Biochemist: The target is a domain of Arabidopsis phytochrome C (UniProt P14714): YLRHEVKDPEKAISFLQDLLHSSGLSEDQKRLLRTSVLCREQLAKVISDSDIEGIEEGYVELDCSEFGLQESLEAVVKQVMELSIERKVQISCDYPQEVSSMRLYGDNLRLQQILSETLLSSIRFTPALRGLCVSFKVIARIEAIGKRMKRVELEFRIIHPAPGLPEDLVREMFQPLRKGTSREGLGLHITQKLVKLMERGTLRYLRESEMSAFVILTEFPLI

The starting antibody Fv, numbered sequentially along each chain, is: VH: QVQLVQSGAEVKKPGASVKVSCKASGYTFTKYGIHWVRQAPGQGLEWMGWISPYSGNTNYAQKVQGRVTMTADTSTSTAYMDLRSLRSDDTAVYYCARSDYYRGMDVWGQGTTVTVSS VL: DIVMTQTPLSLSVTPGQPASISCKSSQSLLESQGNTYLYWYLQKPGQPPQLLIYWVSNRFSGVPDRFSGSGSGTDFTLKISRVEAEDVGIYYCMQGDEWPYTFGQGTKVEIK

Predicted starting complex, target first:
């Protein structure tokens, strides 16, 4: 019964987000938006807690289905928009035209989870200064394997201004979990492990003098 | 222009304490970790510990656990290592180094000579 | 603690000739997260250590391409394709895979 009730909040979040997208900003609609964000955060926390041992040991299997890439990217941006507004951080998106027609076979929920967590972290650690933004860039390379099999290598770059993440959060992201791991570090660690479960998945955190970036590589069958 | 400047040499007697400072400049102090590494005369490098100026979290080598305290003052961009109950085998050059998780200890201080003699 | 063992401990090289330094860890560094946190440092006479190589094979900014690192698991190697006078000093490998970080004993490189 508990597993069934966890799925019901996900459907509620989807409906609330659809309602808010189609309407103007009233006090009732602002309350719905806050509820949607809280439900998503609670669902992500429940999923993380229930999957931690499986994810850490690499026993979690991806739940693969067909999905549209553009819809997934739009959902990710919507999921982080409230924090972006609250922290006054703009999000700049740069997708190739091919993204609008790509249908992929993979775990859409886990992809969104990966991208949302890295975007949220980037927004959280962007200084509250005017004119600063987080850049969300997608690079796609289509590779044909024979006449009927196509795959796409996706590179996601989530770029944010200096100073970037503190070293101990980067350490918590990549090192084995231990007592005293921060909440932010745990979320990033789970994200890193989920990327490793993806086909040819790699996650890097680059630190440059003017900016820092998450760079996520993964590969999907095209449908 | 990234720089770590350490306090001057110290001569101490056994049982005393020493506090070495490490002032950072040219970068965002809380973005990087600070390691302390020592080198006894004619010997190799020995890692002593690490501190995050962001969180205040520390990790110490077992050999010095209980005798060392590492702190960071974000208002002055200065890290400190306090080593207590000094022994003659604590005679060494003490280095601070900032760390980037990927690149390791990429910038080092000039070193602080601590001599413990009776 | 992970023990890092370097060989040789001392190396005397004719200028322009290659040099090779081995570093062995007491346990595999590869399994820690699929990343290999193995570093090489050079300590020139009278100077603090300086970073040469991070993550086994990546040259740090400003390090000449005559320095190269390789290896996996427990066995790692630093090579200098043509030793120059400025390369004199003590070379250390270090693991950053788990606390406490540990160094090899050092390899002193001298010019004949």
């Amino acid at each position: 019964y508990l597993r069934h009730e966890v799925k019901d909040p996900e459907k509620a979040i989807s409906f609330l987000q659809d309602l808010l997208h189609s309407s103007g900003l009233s006090e009732d609609q602002k309350r719905l938006l806050r509820t949607s964000v809280l439900c998503r955060e609670q669902l992500a926390k429940v999923i993380s807690d229930s999957d931690i041992e499986g994810i850490e040991e690499g026993y979690v299997e991806l739940d693969c289905s067909e999905f549209g890439l553009q819809e997934s990217l739009e959902a990710v941006v919507k999921q982080v928009m409230e924090l972006s507004i609250e922290r006054k951080v703009q999000i700049s998106c740069d997708y190739p035209q091919e993204v609008s027609s790509m249908r992929l076979y993979g775990d859409n929920l886990r992809l969104q989870q990966i991208l949302s967590e890295t975007l949220l972290s980037s927004i959280r650690f962007t200084p509250a200064l005017r004119g600063l933004c987080v850049s969300f860039k997608v690079i796609a390379r289509i590779e044909a394997i024979g006449k009927r099999m196509k795959r796409v290598e996706l590179e996601f770059r989530i770029i944010h201004p200096a100073p970037g993440l503190p070293e101990d959060l980067v350490r918590e992201m990549f090192q084995p979990l231990r007592k005293g791991t921060s909440r932010e570090g745990l979320g990033l660690h789970i994200t890193q492990k989920l990327v490793k479960l993806m086909e040819r998945g790699t996650l890097r955190y680059l630190r440059e003098s003017e900016m820092s970036a998450f760079v996520i590589l993964t590969e999907f069958p095209l449908i | 222009q990234v720089q770590l400047v350490q306090s001057g040499a110290e001569v101490k007697k056994p049982g005393a304490s020493v506090k070495v400072s490490c002032k950072a400049s040219g970068y965002t102090f809380t973005k990087y970790g600070i390691h302390w590494v020592r080198q006894a005369p004619g010997q190799g490098l020995e890692w002593m510990g690490w501190i995050s100026p962001y969180s205040g979290n520390t990790n110490y080598a077992q050999k010095v656990q209980g005798r060392v305290t590492m702190t960071a003052d974000t208002s002055t961009s200065t890290a400190y290592m306090d080593l207590r109950s000094l022994r003659s085998d604590d005679t060494a050059v003490y280095y601070c180094a900032r760390s980037d998780y990927y690149r390791g200890m990429d910038v080092w201080g000039q070193g602080t000579t601590v001599t413990v003699s009776s | 603690d992970i023990v890092m063992t370097q060989t040789p401990l001392s190396l005397s090289v004719t200028p322009g000739q290659p040099a090779s330094i081995s570093c062995k860890s007491s346990q595999s560094l590869l399994e820690s997260q699929g990343n290999t946190y193995l570093y090489w440092y050079l300590q020139k006479p009278g100077q603090p250590p300086q970073l040469l190589i991070y993550w086994v094979s990546n040259r740090f900014s400003g390090v000449p391409d005559r320095f190269s690192g390789s290896g996996s698991g427990t066995d790692f190697t630093l090579k200098i394709s043509r030793v120059e006078a400025e390369d004199v000093g003590i070379y250390y490998c270090m693991q950053g895979d788990e606390w406490p970080y540990t160094f090899g004993q050092g390899t002193k490189v001298e010019i004949k």

Structural biologist: Every structure and effect on binding here is a computed prediction, presumably a reasonable guess, and none is a measurement.

Biochemist: The first trial pairs heavy Y54M with light Q33V. The tyrosine rests against target F125 and P166, the glutamine against target F174. Give me a call: keep, cut, or indifferent?

Structural biologist: Indifferent; predicted binding is about flat, so the parent sequence stays. The antibody docks differently, with heavy M54 on target E66, F67 and R103, and light V33 on target R148. That tells us little about the original site.

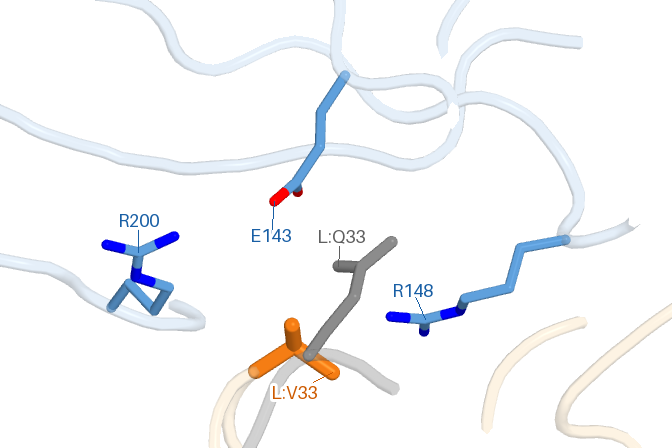
Light Q33V near target E143, R148 and R200, with the old binder overlaid on the new pose, the old side chain gray, the new one orange and target residues blue. These views use one predicted model apiece and draw its polar contacts as dashes; the description keeps to bonds found in a majority of the models.

Biochemist: Take heavy G33K with light Q33M. The glycine's backbone hydrogen-bonds to target E167, and the glutamine meets target F174. Would this be a stronger or a weaker candidate?

Structural biologist: Far weaker, the prediction suggests. No reliable pose emerges, so there are no contacts to interpret. Lysine may crowd the glycine's spot, but the mutations aren't separated.

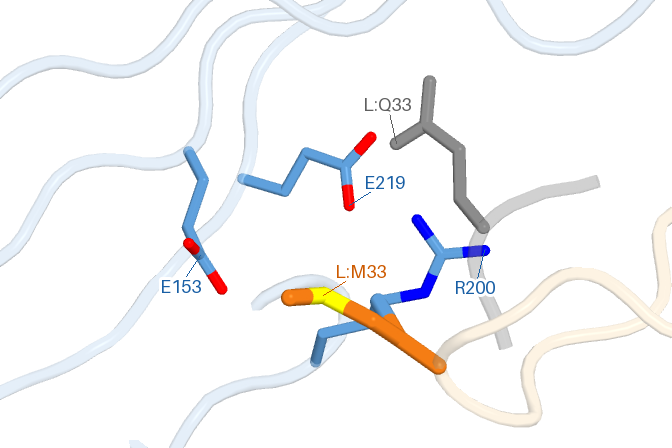
Light Q33M near target E153, R200 and E219, with the old binder overlaid on the new pose.

Biochemist: Next come light Q33E, again at target F174, and light D97T, where the CDR-L3 aspartate grazes target Q175. Gain, loss, or neutral?

Structural biologist: A predicted gain, and both enter the parent sequence. Light E33 forms salt bridges with target K193 and K196, light T97 still only grazes target Q175, and heavy K31 picks up target G164. Pairing an acid with those lysines is the likelier explanation, though neither mutation is tested alone.

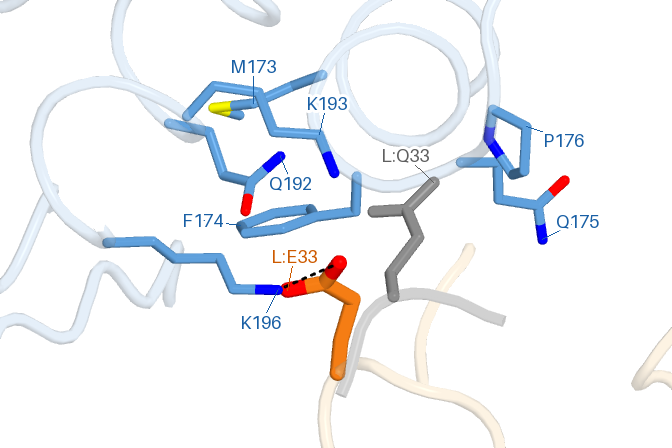
Light Q33E among target M173, F174, Q175, P176, Q192, K193 and K196.

Biochemist: Heavy G33, in CDR-H1, now just brushes target E167. Does heavy G33H make this a weaker binder?

Structural biologist: Yes, it's predicted to be far weaker, with no dependable pose. Glycine has no side chain, so I suspect there is no room for a ring here.

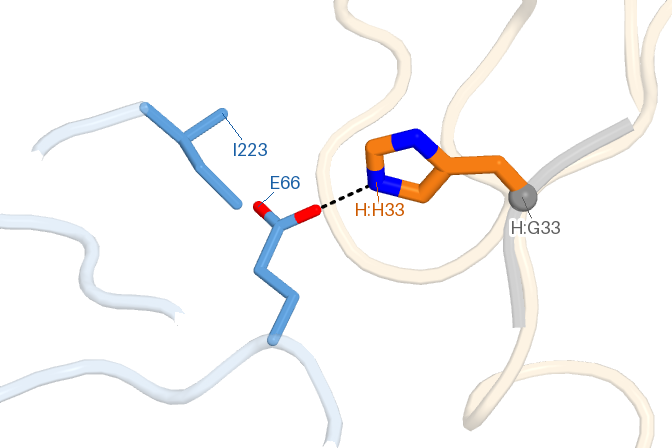
Heavy G33H near target E66 and I223, with the old binder overlaid on the new pose.

Biochemist: Heavy G33N replaces the same glycine beside target E167, while light T97D restores the aspartate at the fringe of target Q175. Would they hurt how the antibody sticks?

Structural biologist: Yes, they're predicted to hurt badly, and the placement is uncertain. The reversion may contribute, but lysine, histidine and asparagine at heavy 33 all accompany large losses. That suggests a need for glycine's small size or backbone freedom.

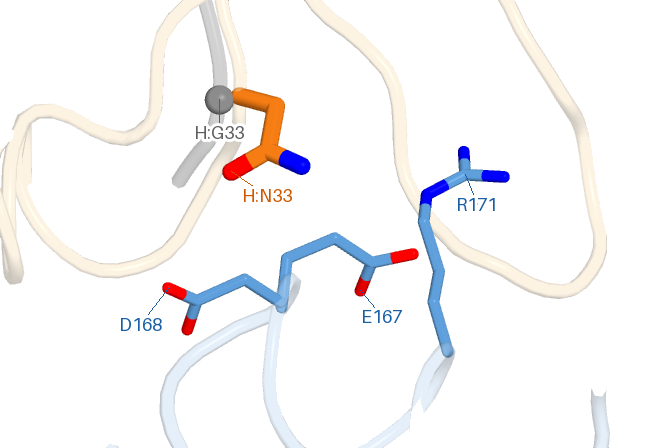
Heavy G33N with target E167, D168 and R171.

Biochemist: Now heavy W50S accompanies light T97D. The CDR-H2 tryptophan hydrogen-bonds to target E167 and lies against D168; the threonine hardly reaches target Q175. Does this make a better binder?

Structural biologist: No, a far worse one in the prediction, without a trustworthy pose. Serine probably can't fill the space the indole leaves, although the reversion again clouds the blame.

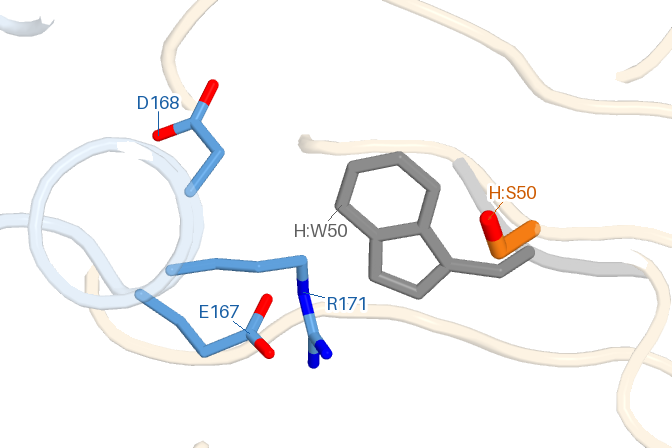
Heavy W50S with target E167, D168 and R171.

Biochemist: Heavy Y54, in CDR-H2, currently sits against target F125, P166 and L169. Your call on heavy Y54M alone: keep, cut, or indifferent?

Structural biologist: Cut; modelled binding worsens sharply, and no pose is convincing. This nonpolar patch may prefer a flat ring to a flexible chain. The first trial breaks even with methionine, but there the antibody docks elsewhere.

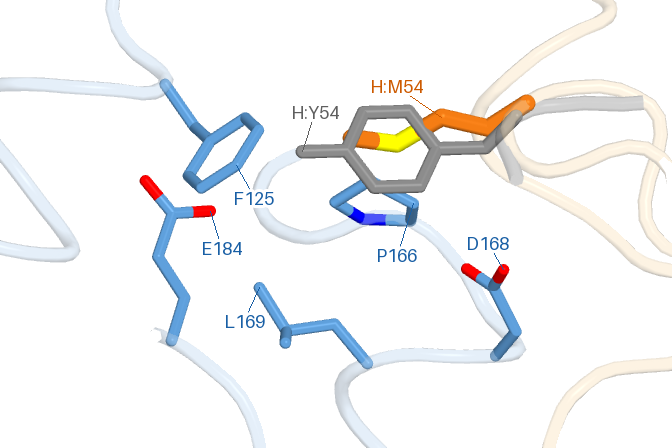
Heavy Y54M with target F125, P166, D168, L169 and E184.

Biochemist: Light W55, in CDR-L2, has no consistent contact with the target. Would light W55E be a stronger or a weaker candidate?

Structural biologist: Far stronger, by the prediction, and it joins the parent sequence. Light E55 makes a salt bridge with target R204, so an idle ring gives way to a complementary charge, which likely drives the gain. Heavy K31 also adds a backbone hydrogen bond to target R207, heavy W50 reaches target R171, and heavy N57 hydrogen-bonds to target D168. Light E33 loses its bridge to target K196.

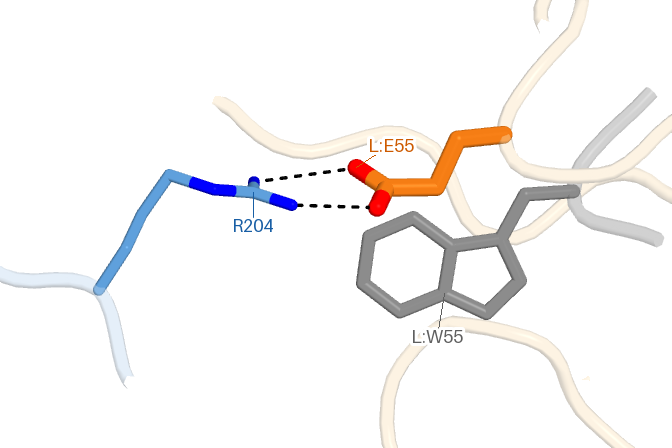
Light W55E with target R204.

Biochemist: Consider heavy Y102D with light E31F. The CDR-H3 tyrosine lies along target R204 and Y205 and hydrogen-bonds to the latter's backbone; the CDR-L1 glutamate has no regular target partner. Gain, loss, or neutral?

Structural biologist: A predicted loss. Heavy D102 only skims target R204, Y205 and L206, and light F31 scarcely meets target F174, Q175 and P176. Among other shifts, heavy Y54 leaves target F125. Aspartate seems too short to replace the tyrosine, even beside an arginine, but the phenylalanine may share responsibility.

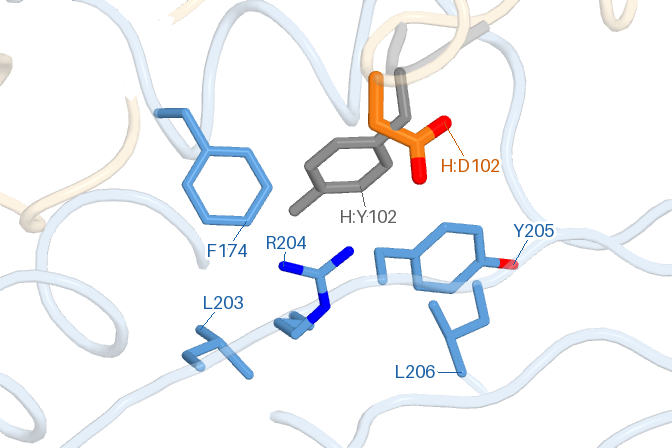
Heavy Y102D with target F174, L203, R204, Y205 and L206.

Biochemist: Heavy Y102W replaces that same tyrosine on target R204 and Y205, again with light E31F at the unpartnered glutamate. Does this make a weaker binder?

Structural biologist: Yes, it's expected to be far weaker. Yet heavy W102 contacts target F174 and R204 and keeps the bond to the Y205 backbone, while light F31 settles on target Q175 and P176. Heavy K31 shifts from target G164 and P166 toward the like charge of R207. That repulsion might matter, but the contacts don't clearly explain so large a drop.

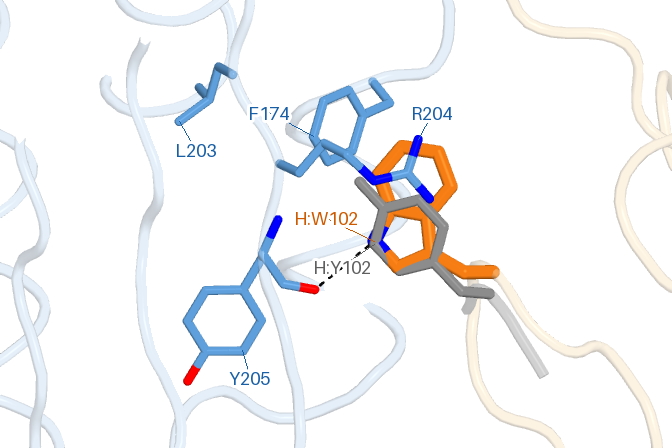
Heavy Y102W with target F174, L203, R204 and Y205.

Biochemist: What about heavy K31S with light E31H? The CDR-H1 lysine touches target P163, G164 and P166, with hydrogen bonds involving backbone to target G164, E167 and R207. The glutamate still lacks a partner. Would these hurt binding?

Structural biologist: No, they're predicted to help, and both pass into the parent sequence. Heavy S31 keeps target P163 and the backbone bonds to E167 and R207. Light H31 leans on target Q175 and hydrogen-bonds to it, though heavy S52 loses its bond to target D168. The benefit could come from the histidine's contact, from removing a positive charge near target R207, or both.

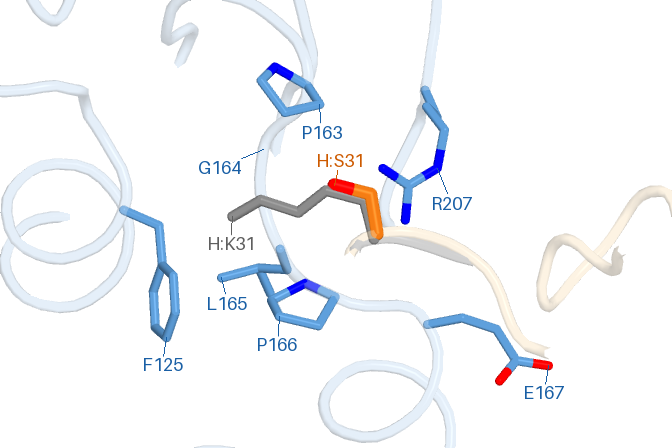
Heavy K31S with target F125, P163 through E167, and R207.

Biochemist: Heavy Y101, in CDR-H3, nestles against target V170, R171 and F174 and hydrogen-bonds to Q175. Does heavy Y101D make a better binder?

Structural biologist: No, a much worse one, as modelled. Heavy D101 retains target V170 and bridges to target R207, but heavy D100 loses its own bridge to that arginine, and heavy S31 and Y32 lose contacts with it too. The design apparently gives up aromatic packing on the helix merely to move a salt bridge.

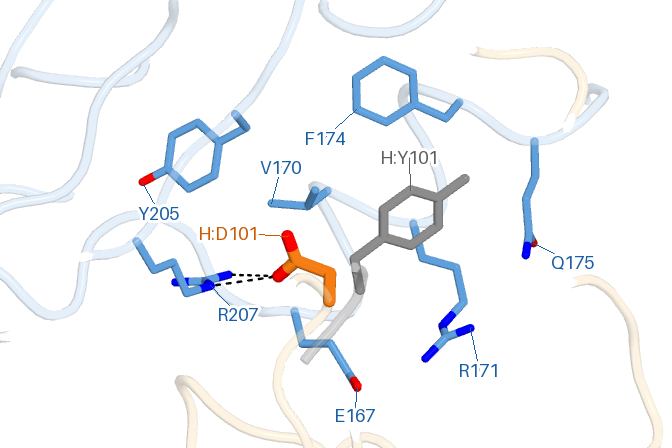
Heavy Y101D with target E167, V170, R171, F174, Q175, Y205 and R207.

Biochemist: Take heavy S31M with heavy D100L. The serine contacts target P163, E167 and R207, and the aspartate pairs with that arginine's charge. Keep, cut, or indifferent?

Structural biologist: Cut; computed binding worsens greatly. Heavy M31 spreads over target P163 through P166 and keeps the backbone bond to E167, but not to R207. Heavy L100 touches target R207 without offsetting its charge. Losing the salt bridge plausibly outweighs the added packing, though either mutation could be costly.

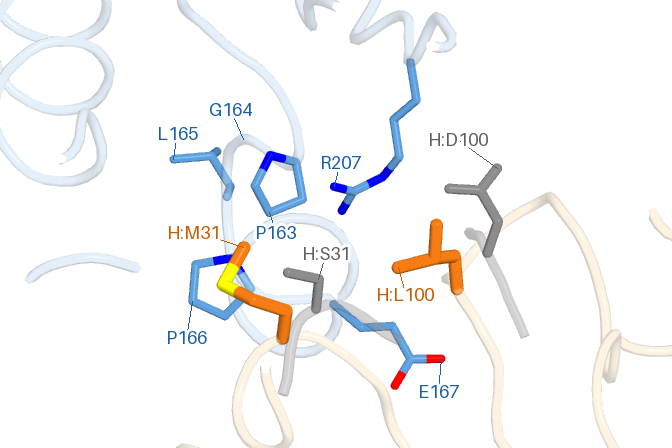
Heavy S31M and heavy D100L with target P163 through E167 and R207.

Biochemist: Now heavy Y54W comes with light S32Q. The tyrosine covers target F125, P166 and L169, and the serine's backbone hydrogen-bonds to target K196. A stronger or a weaker candidate?

Structural biologist: Neither; predicted binding seems equivalent, so the parent sequence stands. Both new residues keep those contacts, presumably because tryptophan is also aromatic and a backbone bond needs no particular side chain. Light E33 gains contacts with target Q192 and K193, without evident benefit.

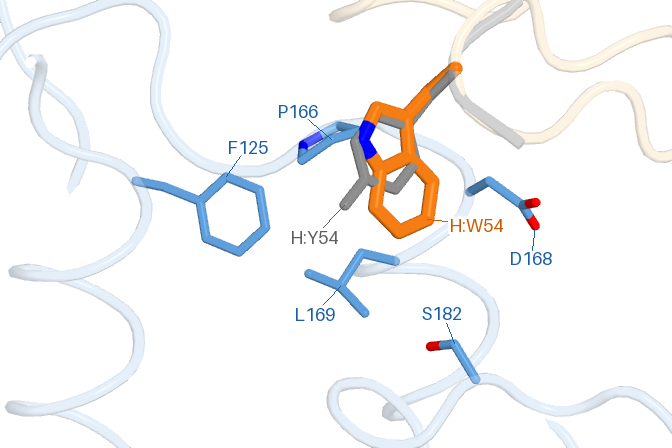
Heavy Y54W with target F125, P166, D168, L169 and S182.

Biochemist: Which variant ranks best overall?

Structural biologist: The one carrying heavy K31S and light E31H, Q33E, W55E and D97T. It has a confidently modelled interface and is predicted to bind far better than the start: VH: QVQLVQSGAEVKKPGASVKVSCKASGYTFTSYGIHWVRQAPGQGLEWMGWISPYSGNTNYAQKVQGRVTMTADTSTSTAYMDLRSLRSDDTAVYYCARSDYYRGMDVWGQGTTVTVSS VL: DIVMTQTPLSLSVTPGQPASISCKSSQSLLHSEGNTYLYWYLQKPGQPPQLLIYEVSNRFSGVPDRFSGSGSGTDFTLKISRVEAEDVGIYYCMQGTEWPYTFGQGTKVEIK

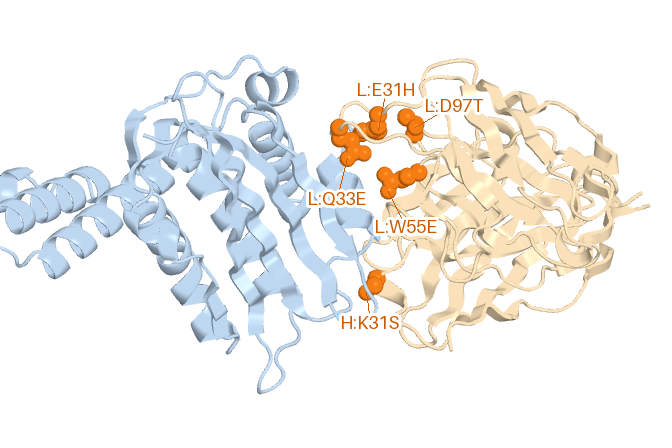
The whole final complex, with the target pale blue, the binder pale orange and side chains that differ from the start as orange spheres.

Biochemist: So what does this target want from a binder?

Structural biologist: The predictions favor an aromatic core on the heavy chain: heavy W50 by target E167, D168 and R171, heavy Y101 on target V170, R171 and F174, and heavy Y102 along the target strand at R204 and Y205. Tyrosine or tryptophan at heavy 54 suits target F125, P166 and L169.

Around that core, they favor acids facing target arginines: light E55 at R204, the clearest isolated gain, and heavy D100 at R207. Heavy S31 by target P163, light H31 at target Q175 and light E33 have support only from paired mutations. The salt bridges of light E33 come and go, and in the best design it simply rests on target F174.

They disfavor replacing the glycine at heavy 33, trading core aromatics for small or flexible side chains, and placing an acid at heavy 101, where it seems to compete with heavy D100. Extra hydrophobic contact is no guarantee either: the variants with light F31, heavy W102, or heavy M31 and L100 are all predicted to bind worse.